Mutations in a minibinder directed at ferredoxin–NADP reductase

The target is ferredoxin–NADP reductase from Oenococcus oeni: MDNEIFDIAIIGAGPAGLFAQFYAGLRELKTALIEATPRIGGQITALYPEKTILDVAGFLGISGRDLVNELKLQTDLVDSKTFLNSEVTNLKKIASHFEIEINHHASFLAKSVIIASGNGSFSPRKIDVPGSSEAEQSGMLTYLLPGLSEVADKDFAVVGGGNTAVDYAVELIDHDCHVSLIHRRDNFRAMESSVTKLKNSRRTNFLTPMKITGLSPKKEKLEIELQSVPDGAVKRVSVDRLIGGFGFTASSRTINQWEEFPEQFNQGFLTNEAQMTSIAGIFAIGDASIYPGKSDLIATAFGEAPTAINQAVNYFDPDRGGPQHSTSLNKKEVFKHDRIKSRYNS

The starting minibinder is: SEKVTIEIEGDSPEALEKALWEIFERALELGGEVYIEWEGNELYIEVEGLPKEALERIKELAEKIARETGVKVKIRIKEEK

Backbone model:
């Protein structure tokens, strides 16, 4: 992220942020969607991907996972940038722009900001050993599965002892990966059938009881330093990627270190009817926002997103005019999508 | 410091997710930190960073959810060293 200036930076890739990204694309705005984790979906992906959601208009029941997939299909229709593994560590005003600091060192500029990160900070429980920050910055250490279409024959390490770590390992061997499963105990607190599947696979290497004591990203591989729990013997392994499977930590306090930090009430940023916070040019939507009469529903967030986008335009480019009644997207291009085509032409 | 450890077990994924969401939401409203992990068919939750009064309110909420949904809960307030 260099000297590029975005019209809008959207913090958080849950449902609210994804829809805001799509709507901004319909307005032909240059946007950055910033997500601290390796995957989109926010709380849905982390907490209830399999829950059937009944109150999203247009769907007669939809799983959280499928809702996120539908939102991704919408964002694929627009030209925008998504920055995964990118924690916003500071936000400050520079002249007429905002500087968004990512992972304590990289930054870029935006004319306005939309906070869509839910109610508080939400992140996986992370490894904290020498070299872990560098490994994460390189993308070799993550906390969620990568896209699985191009991972065959790669060497993964997965660390953890519960269902999260075991489920990650099972998914990886099912996609022809080699997996070193690292845990400080010999036994796993996970579904017995999944553990048995791993034990029966020649693609699984159990590194137990061991703990990670250091990480060293190299040119193409991540070197993992391990220590045997019983006797302290040191071992080193080299993998393409390490995935942490420790669950998640949430806190209402982690983002209050920003230089531009809007006023909060009950864990949400106070907004007016324009979705603007106490800081001009910074907006909040979804569970990150609070105002009189707010309902904390996905449907409400979908209504807030267009409001916030249009009011951000009024903030940084008031001469641009209001939203058009129809999108400026080429209708022929939209109607060429197979699912849209089958609904309108059949 | 003190923390509440909550272990929740049940046969219904919907009941477990409801319990998780209610405890998670309340803990964050009170300003606490929440650690969450699925362990087999069990849900493990730690809440910390709250005064003892607020931790007791989280405990009471978990007990109420157990009565309303039929999930089994084990709840402890303990000091970590």
């Amino acid at each position: 992220m260099d000297n590029e200036i975005f019209d809008i930076a959207i913090i958080g890739a849950g449902p609210a942020g994804l829809f805001a990204q799509f709507y901004a694309g319909l307005r032909e705005l240059k946007t950055a969607l910033i997500e601290a984790t390796p995957r989109i979906g926010g709380q849905i992906t982390a907490l209830y991907p399999e829950k059937t959601i009944l109150d999203v208009a247009g769907f007669l029941g939809i799983s959280g996972r499928d809702l996120v997939n539908e939102l991704k299909l919408q964002t694929d229709l627009v030209d925008s940038k998504t920055f995964l593994n990118s924690e916003v560590t500071n936000l400050k005003k520079i002249a007429s722009h905002f500087e968004i600091e990512i992972n304590h060192h990289a930054s870029f500029l935006a004319k306005s900001v939309i906070i869509a990160s839910g109610n508080g900070s939400f992140s996986p429980r992370k490894i904290d050993v020498p070299g872990s920050s560098e490994a994460e910055q390189s993308g070799m250490l993550t906390y969620l599965l990568p896209g699985l279409s191009e991972v065959a024959d790669k060497d993964f390490a997965v660390v953890g002892g519960g269902n999260t770590a075991v489920d990650y390992a099972v998914e990886l061997i099912d996609h022809d990966c080699h997996v070193s499963l690292i845990h400080r105990r010999d036994n796993f607190r996970a579904m017995e059938s999944s553990v048995t599947k791993l034990k029966n696979s020649r693609r699984t290497n159990f590194l137990t009881p061991m703990k990670i004591t250091g990480l060293s990203p190299k040119k193409e591989k991540l070197e993992i330093e391990l220590q045997s729990v019983p006797d302290g013997a040191v071992k080193r392994v080299s993998v393409d990627r390490l995935i942490g499977g420790f669950g998640f930590t949430a806190s209402s306090r982690t983002i209050n270190q920003w230089e531009e930090f809007p006023e909060q009430f009950n864990q949400g940023f106070l907004t007016n009817e324009a979705q603007m916070t106490s800081i001009a040019g910074i907006f909040a939507i979804g569970d990150a926002s609070i105002y009189p009469g707010k309902s904390d529903l996905i449907a409400t967030a979908f209504g807030e997103a267009p409001t916030a986008i249009n009011q951000a335009v009024n903030y940084f480019d008031p001469d641009r005019g209001g939203p058009q009644h129809s999108t400026s997207l080429n209708k022929k291009e939209v109607f060429k999508h197979d699912r849209i085509k089958s609904r309108y032409n059949s | 410091s003190e923390k509440v450890t909550i272990e929740i077990e049940g046969d219904s994924p919907e009941a477990l997710e409801k319990a998780l969401w209610e405890i998670f939401e309340r803990a964050l409203e009170l300003g606490g930190e929440v650690y969450i992990e699925w362990e087999g068919n069990e849900l493990y939750i730690e809440v910390e960073g709250l005064p003892k009064e607020a931790l007791e309110r989280i405990k009471e909420l978990a007990e109420k959810i157990a009565r309303e949904t039929g999930v089994k809960v084990k709840i402890r307030i303990k000091e970590e060293k």

None of these binders has been made or assayed; all structures and binding effects are predictions.

The first variant combines E7R in strand 1, F24L in helix 1 and Y44T in strand 3. The starting design has no reliable placement on the target, so the old residues have no assignable contacts. The variant scores just as poorly and is discarded.

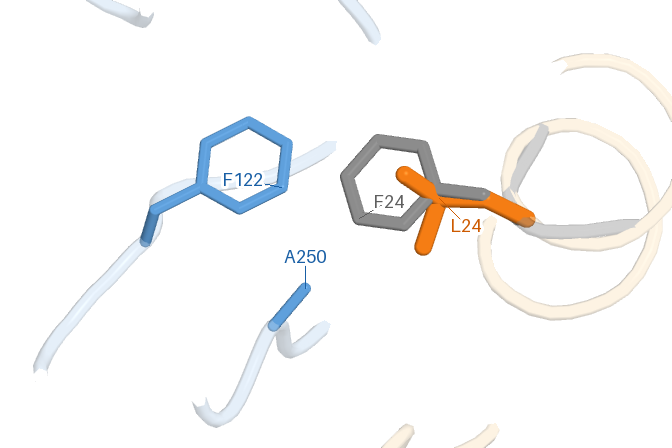
F24L near target F122 and A250, with the earlier binder superposed on the new pose; the old side chain is gray, the new one orange and target residues blue. Only one of the repeated predictions is pictured each time, with dashes for its possible hydrogen bonds; the text follows the consensus of the predictions, so the two can differ.

The second variant introduces E17M in helix 1, G31Y in a loop, and V34Y and E37I in strand 2. The predicted effect is neutral. Placement remains uncertain, and the starting design stays.

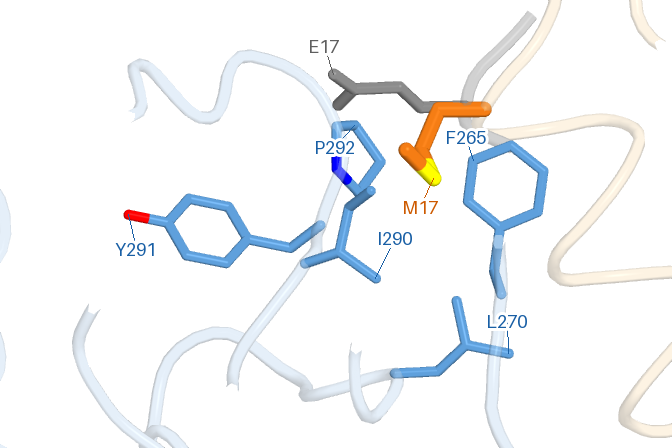
E17M, superposed, near target F265, I290 and Y291.

Next, E7R, F24L and Y44T return alongside W21Y in helix 1 and W38Y in strand 2. This variant scores level with the start and still lacks a dependable pose, but it becomes the working design.

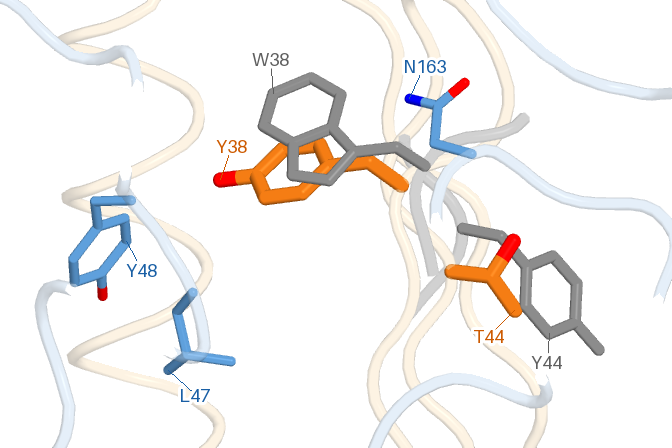
W38Y and Y44T with target L47, Y48 and N163.

E25R then reverses a charge on helix 1, while I36W enlarges a side chain on strand 2. Predicted affinity rises sharply, and both are kept. The binder now has a defined pose, in which R25 forms a salt bridge with target D296. W36 lies against target L47, F122, F248, T249 and A250, and pairs with F248 through a main-chain hydrogen bond. The broad indole plausibly anchors the strand on this largely nonpolar patch, although the two mutations are not separated.

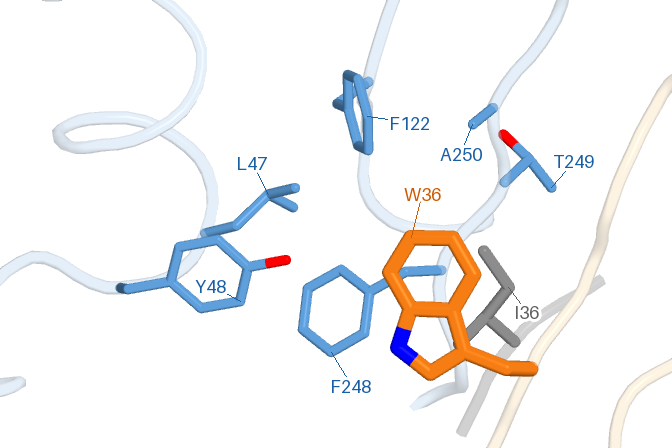
I36W among target L47, F122, F248, T249 and A250.

G31D, W36F and Y38F alter that tryptophan, a glycine that grazes target S252 and Q267, and a tyrosine that rests on target N163 and bonds to its backbone. The modelled interface deteriorates severely. D31 gains a salt bridge to target R253 and F38 preserves the tyrosine's contacts, but F36 no longer reaches target T249 or A250. The smaller ring may account for part of the loss.

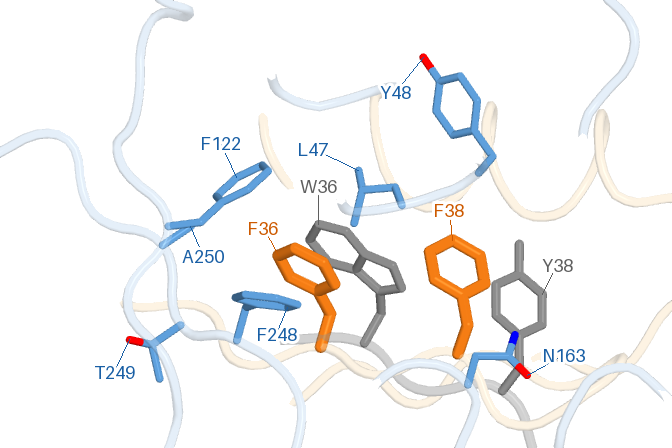
W36F and Y38F with target F122, N163, F248 and A250.

Another variant reverts the residues facing target D296 and the nonpolar patch, through R25E and W36I, and adds Y38L beside target N163. It scores far below the working design. The binder can no longer be placed reliably, consistent with a dependence on W36, R25 or both, though Y38L may contribute.

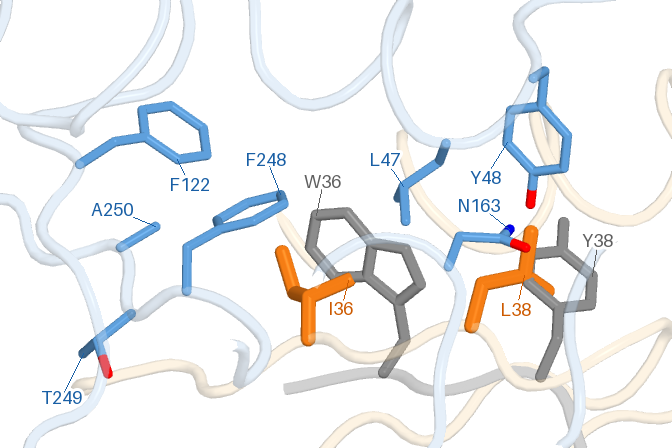
W36I and Y38L with target L47, F122, N163 and F248.

Y21W and E29Y in helix 1 come with A54V and K59A in helix 2, at sites without persistent target contact. Y21 only brushes target D296, while E29 touches target N266 and sits near the like charge of that aspartate. The predicted effect is positive, and all four are carried forward. W21 meets target Q43 and F122, Y29 meets target Q267, and binder Y35 gains a hydrogen bond to the backbone of target F246. Added packing and relief of charge repulsion are both plausible causes.

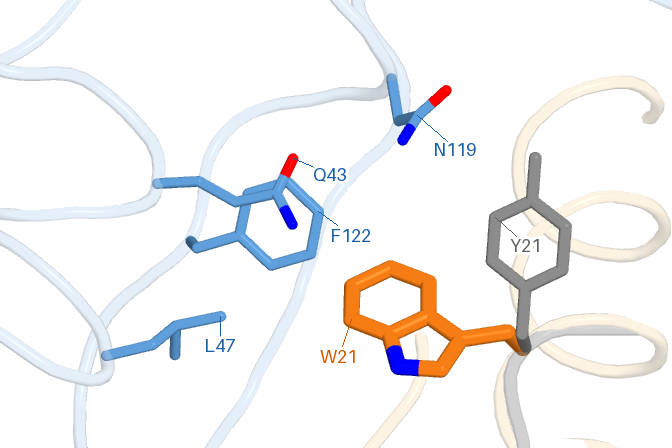
Y21W, superposed, near target Q43 and F122.

Y38F, at the contact with target N163, is now paired with L50V in a loop off the interface. Predicted affinity falls. F38 retains the packing and backbone bond, so the contacts offer no explanation; either the missing hydroxyl or a change within the binder's fold could matter.

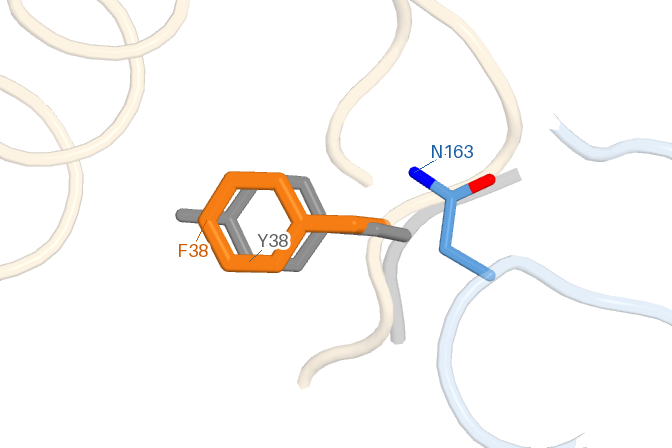
Y38F beside target N163.

W36F and Y38F are then tried as a pair, at the nonpolar patch and target N163 respectively. The result scores below the working design. F36 again loses target T249 and A250, F38 loses its backbone bond, and binder Y35 releases target F246. New contacts from binder E17 to target Y48 and K51 apparently cannot offset a less well seated strand 2.

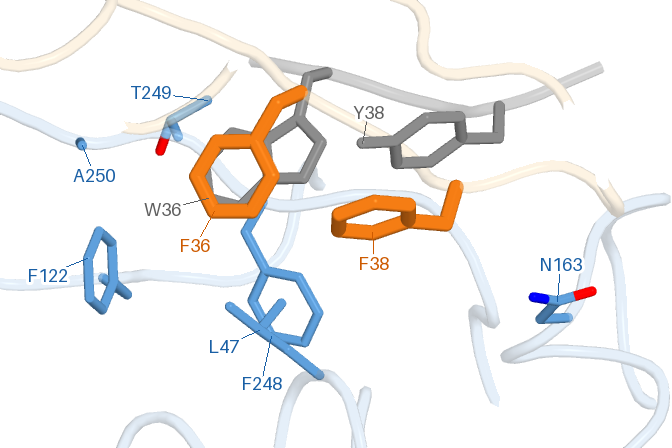
W36F and Y38F with target N163, F248, T249 and A250.

Y38N alone replaces the ring lying on target N163 with a small amide. Predicted affinity is essentially unchanged, and the working design keeps tyrosine. N38 maintains both the packing and the backbone bond, suggesting that this position does not require an aromatic ring.

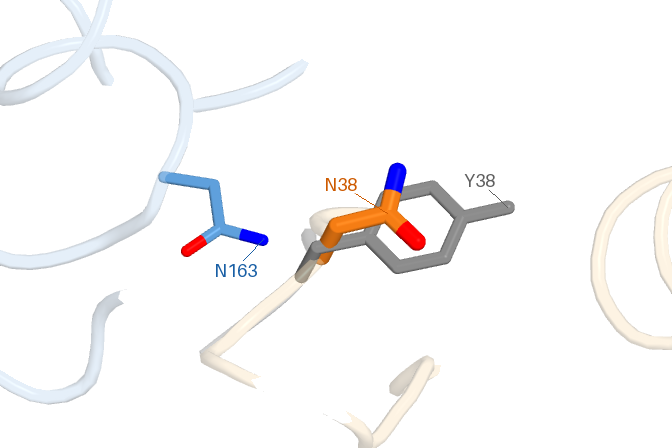
Y38N beside target N163.

In helix 1, W21R replaces the indole touching target Q43 and F122, and L28V shortens a leucine lying across target A250, S251 and S252. The predicted effect is negative. R21 gives up target F122 while bonding to Q43 and D287, and V28 keeps the leucine's partners and adds a backbone bond to target S252. Reduced hydrophobic bulk may outweigh the polar gains, but neither mutation is isolated.

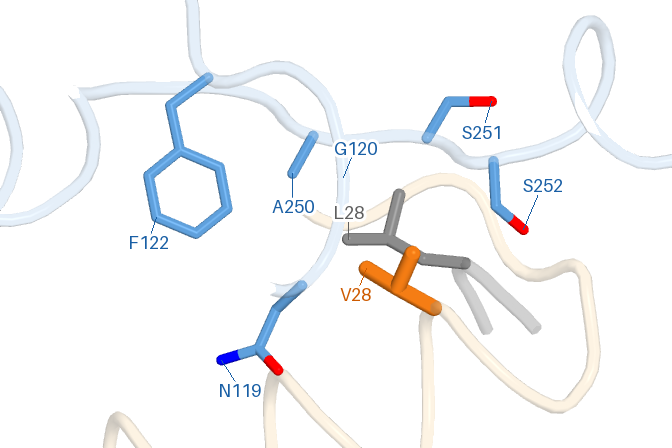
L28V near target A250, S251 and S252.

W21R is next combined with R25M, replacing an arginine that now leans on target Q267 and makes a backbone hydrogen bond with it. The modelled interface improves slightly, making this the working design. R21 forms a salt bridge with target D296, M25 stays against target Q267, and binder L28 gains target G120 and F122. The bridge and extra leucine packing may compensate for the lost indole.

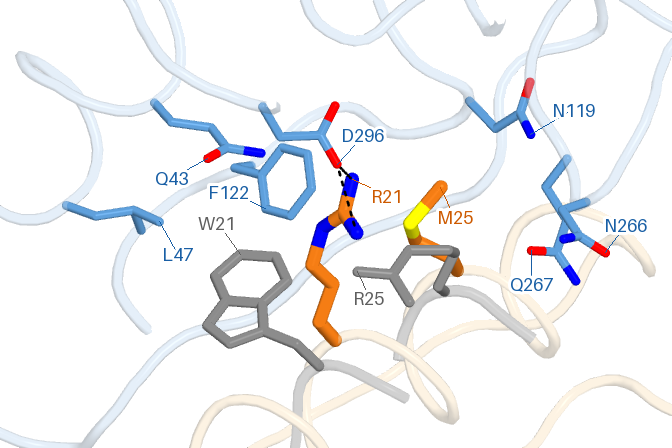
W21R and R25M with target F122, Q267 and D296.

M25R and Y38F change the residues resting on target Q267 and N163. Predicted affinity falls. Both contacts persist, but R25 takes over target D296 from R21, and binder L28 loses target G120 and F122. The two arginines may compete for one carboxylate, although Y38F could also be responsible.

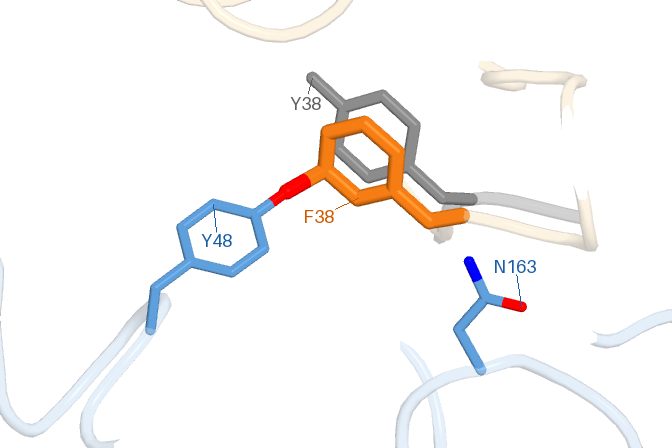
Y38F with target Y48 and N163.

R21W removes the arginine paired with target D296, and T44Y changes a strand 3 residue with no lasting target contact. This variant scores above the working design and replaces it. W21 returns to target F122, binder E37 gains a hydrogen bond to target T164, and Y44 stays off the interface. Aromatic packing may suit position 21 better than a salt bridge here, though Y44 could help indirectly by supporting the sheet.

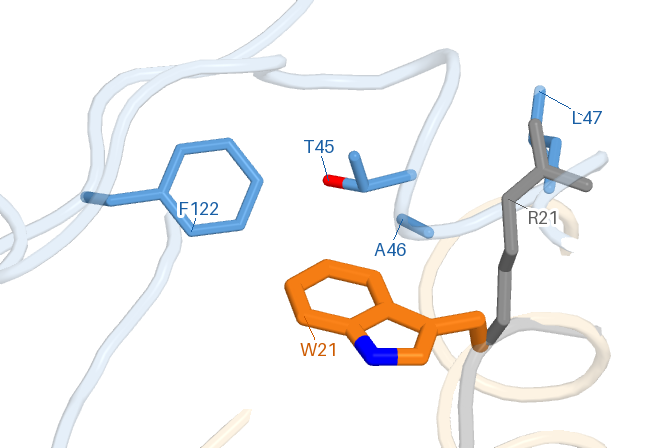
R21W, superposed, near target L47 and F122.

G40V adds a branched side chain in the loop after strand 2, where the glycine backbone hydrogen-bonds to target N163 and R189. Predicted affinity falls steeply, and no trustworthy pose remains. Valine probably cannot match the backbone geometry or close approach that glycine allows.

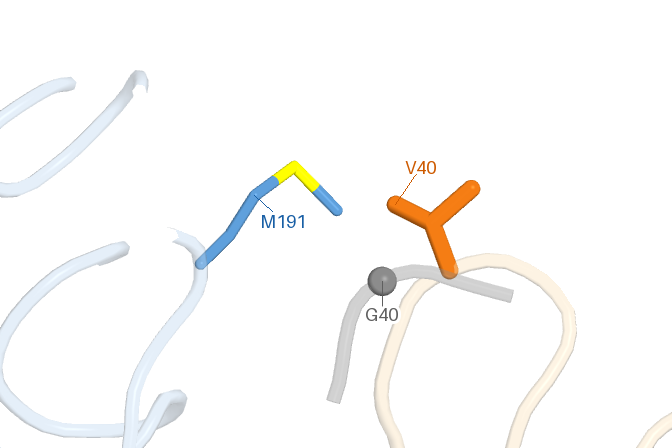
G40V, superposed, near target M191.

The best design is therefore the variant produced by R21W and T44Y: SEKVTIRIEGDSPEALEKALWEILMRALYLGGEVYWEYEGNELYIEVEGLPKEVLERIAELAEKIARETGVKVKIRIKEEK

It differs from the start by E7R, F24L, E25M, E29Y, I36W, W38Y, A54V and K59A. It scores far above the starting design, although confidence in its modelled interface is only moderate.

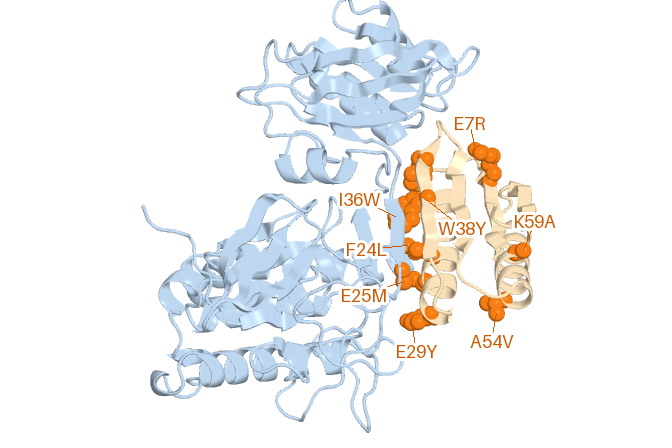
The final complex, with the target pale blue, the binder pale orange and side chains that differ from the start as orange spheres.

Overall, the predictions favor a binder that lays strand 2 and the following loop along the target, with backbone bonds from binder V34, W36, Y38 and G40 to target A250, F248, N163 and R189, respectively. They favor tryptophan at 36 to cover the nonpolar patch, glycine at 40, and a side chain with a polar tip, tyrosine or asparagine, at 38. Binder Y35 and E37 add hydrogen bonds, and E39 forms a salt bridge with target R189. On helix 1, hydrophobic W21, L24 and L28 gather around target F122, with M25 against target Q43.

The predictions argue most directly against valine at 40. They also disfavor smaller residues at 36, phenylalanine at 38 and simultaneous arginines at 21 and 25, although each of these is seen only alongside other mutations.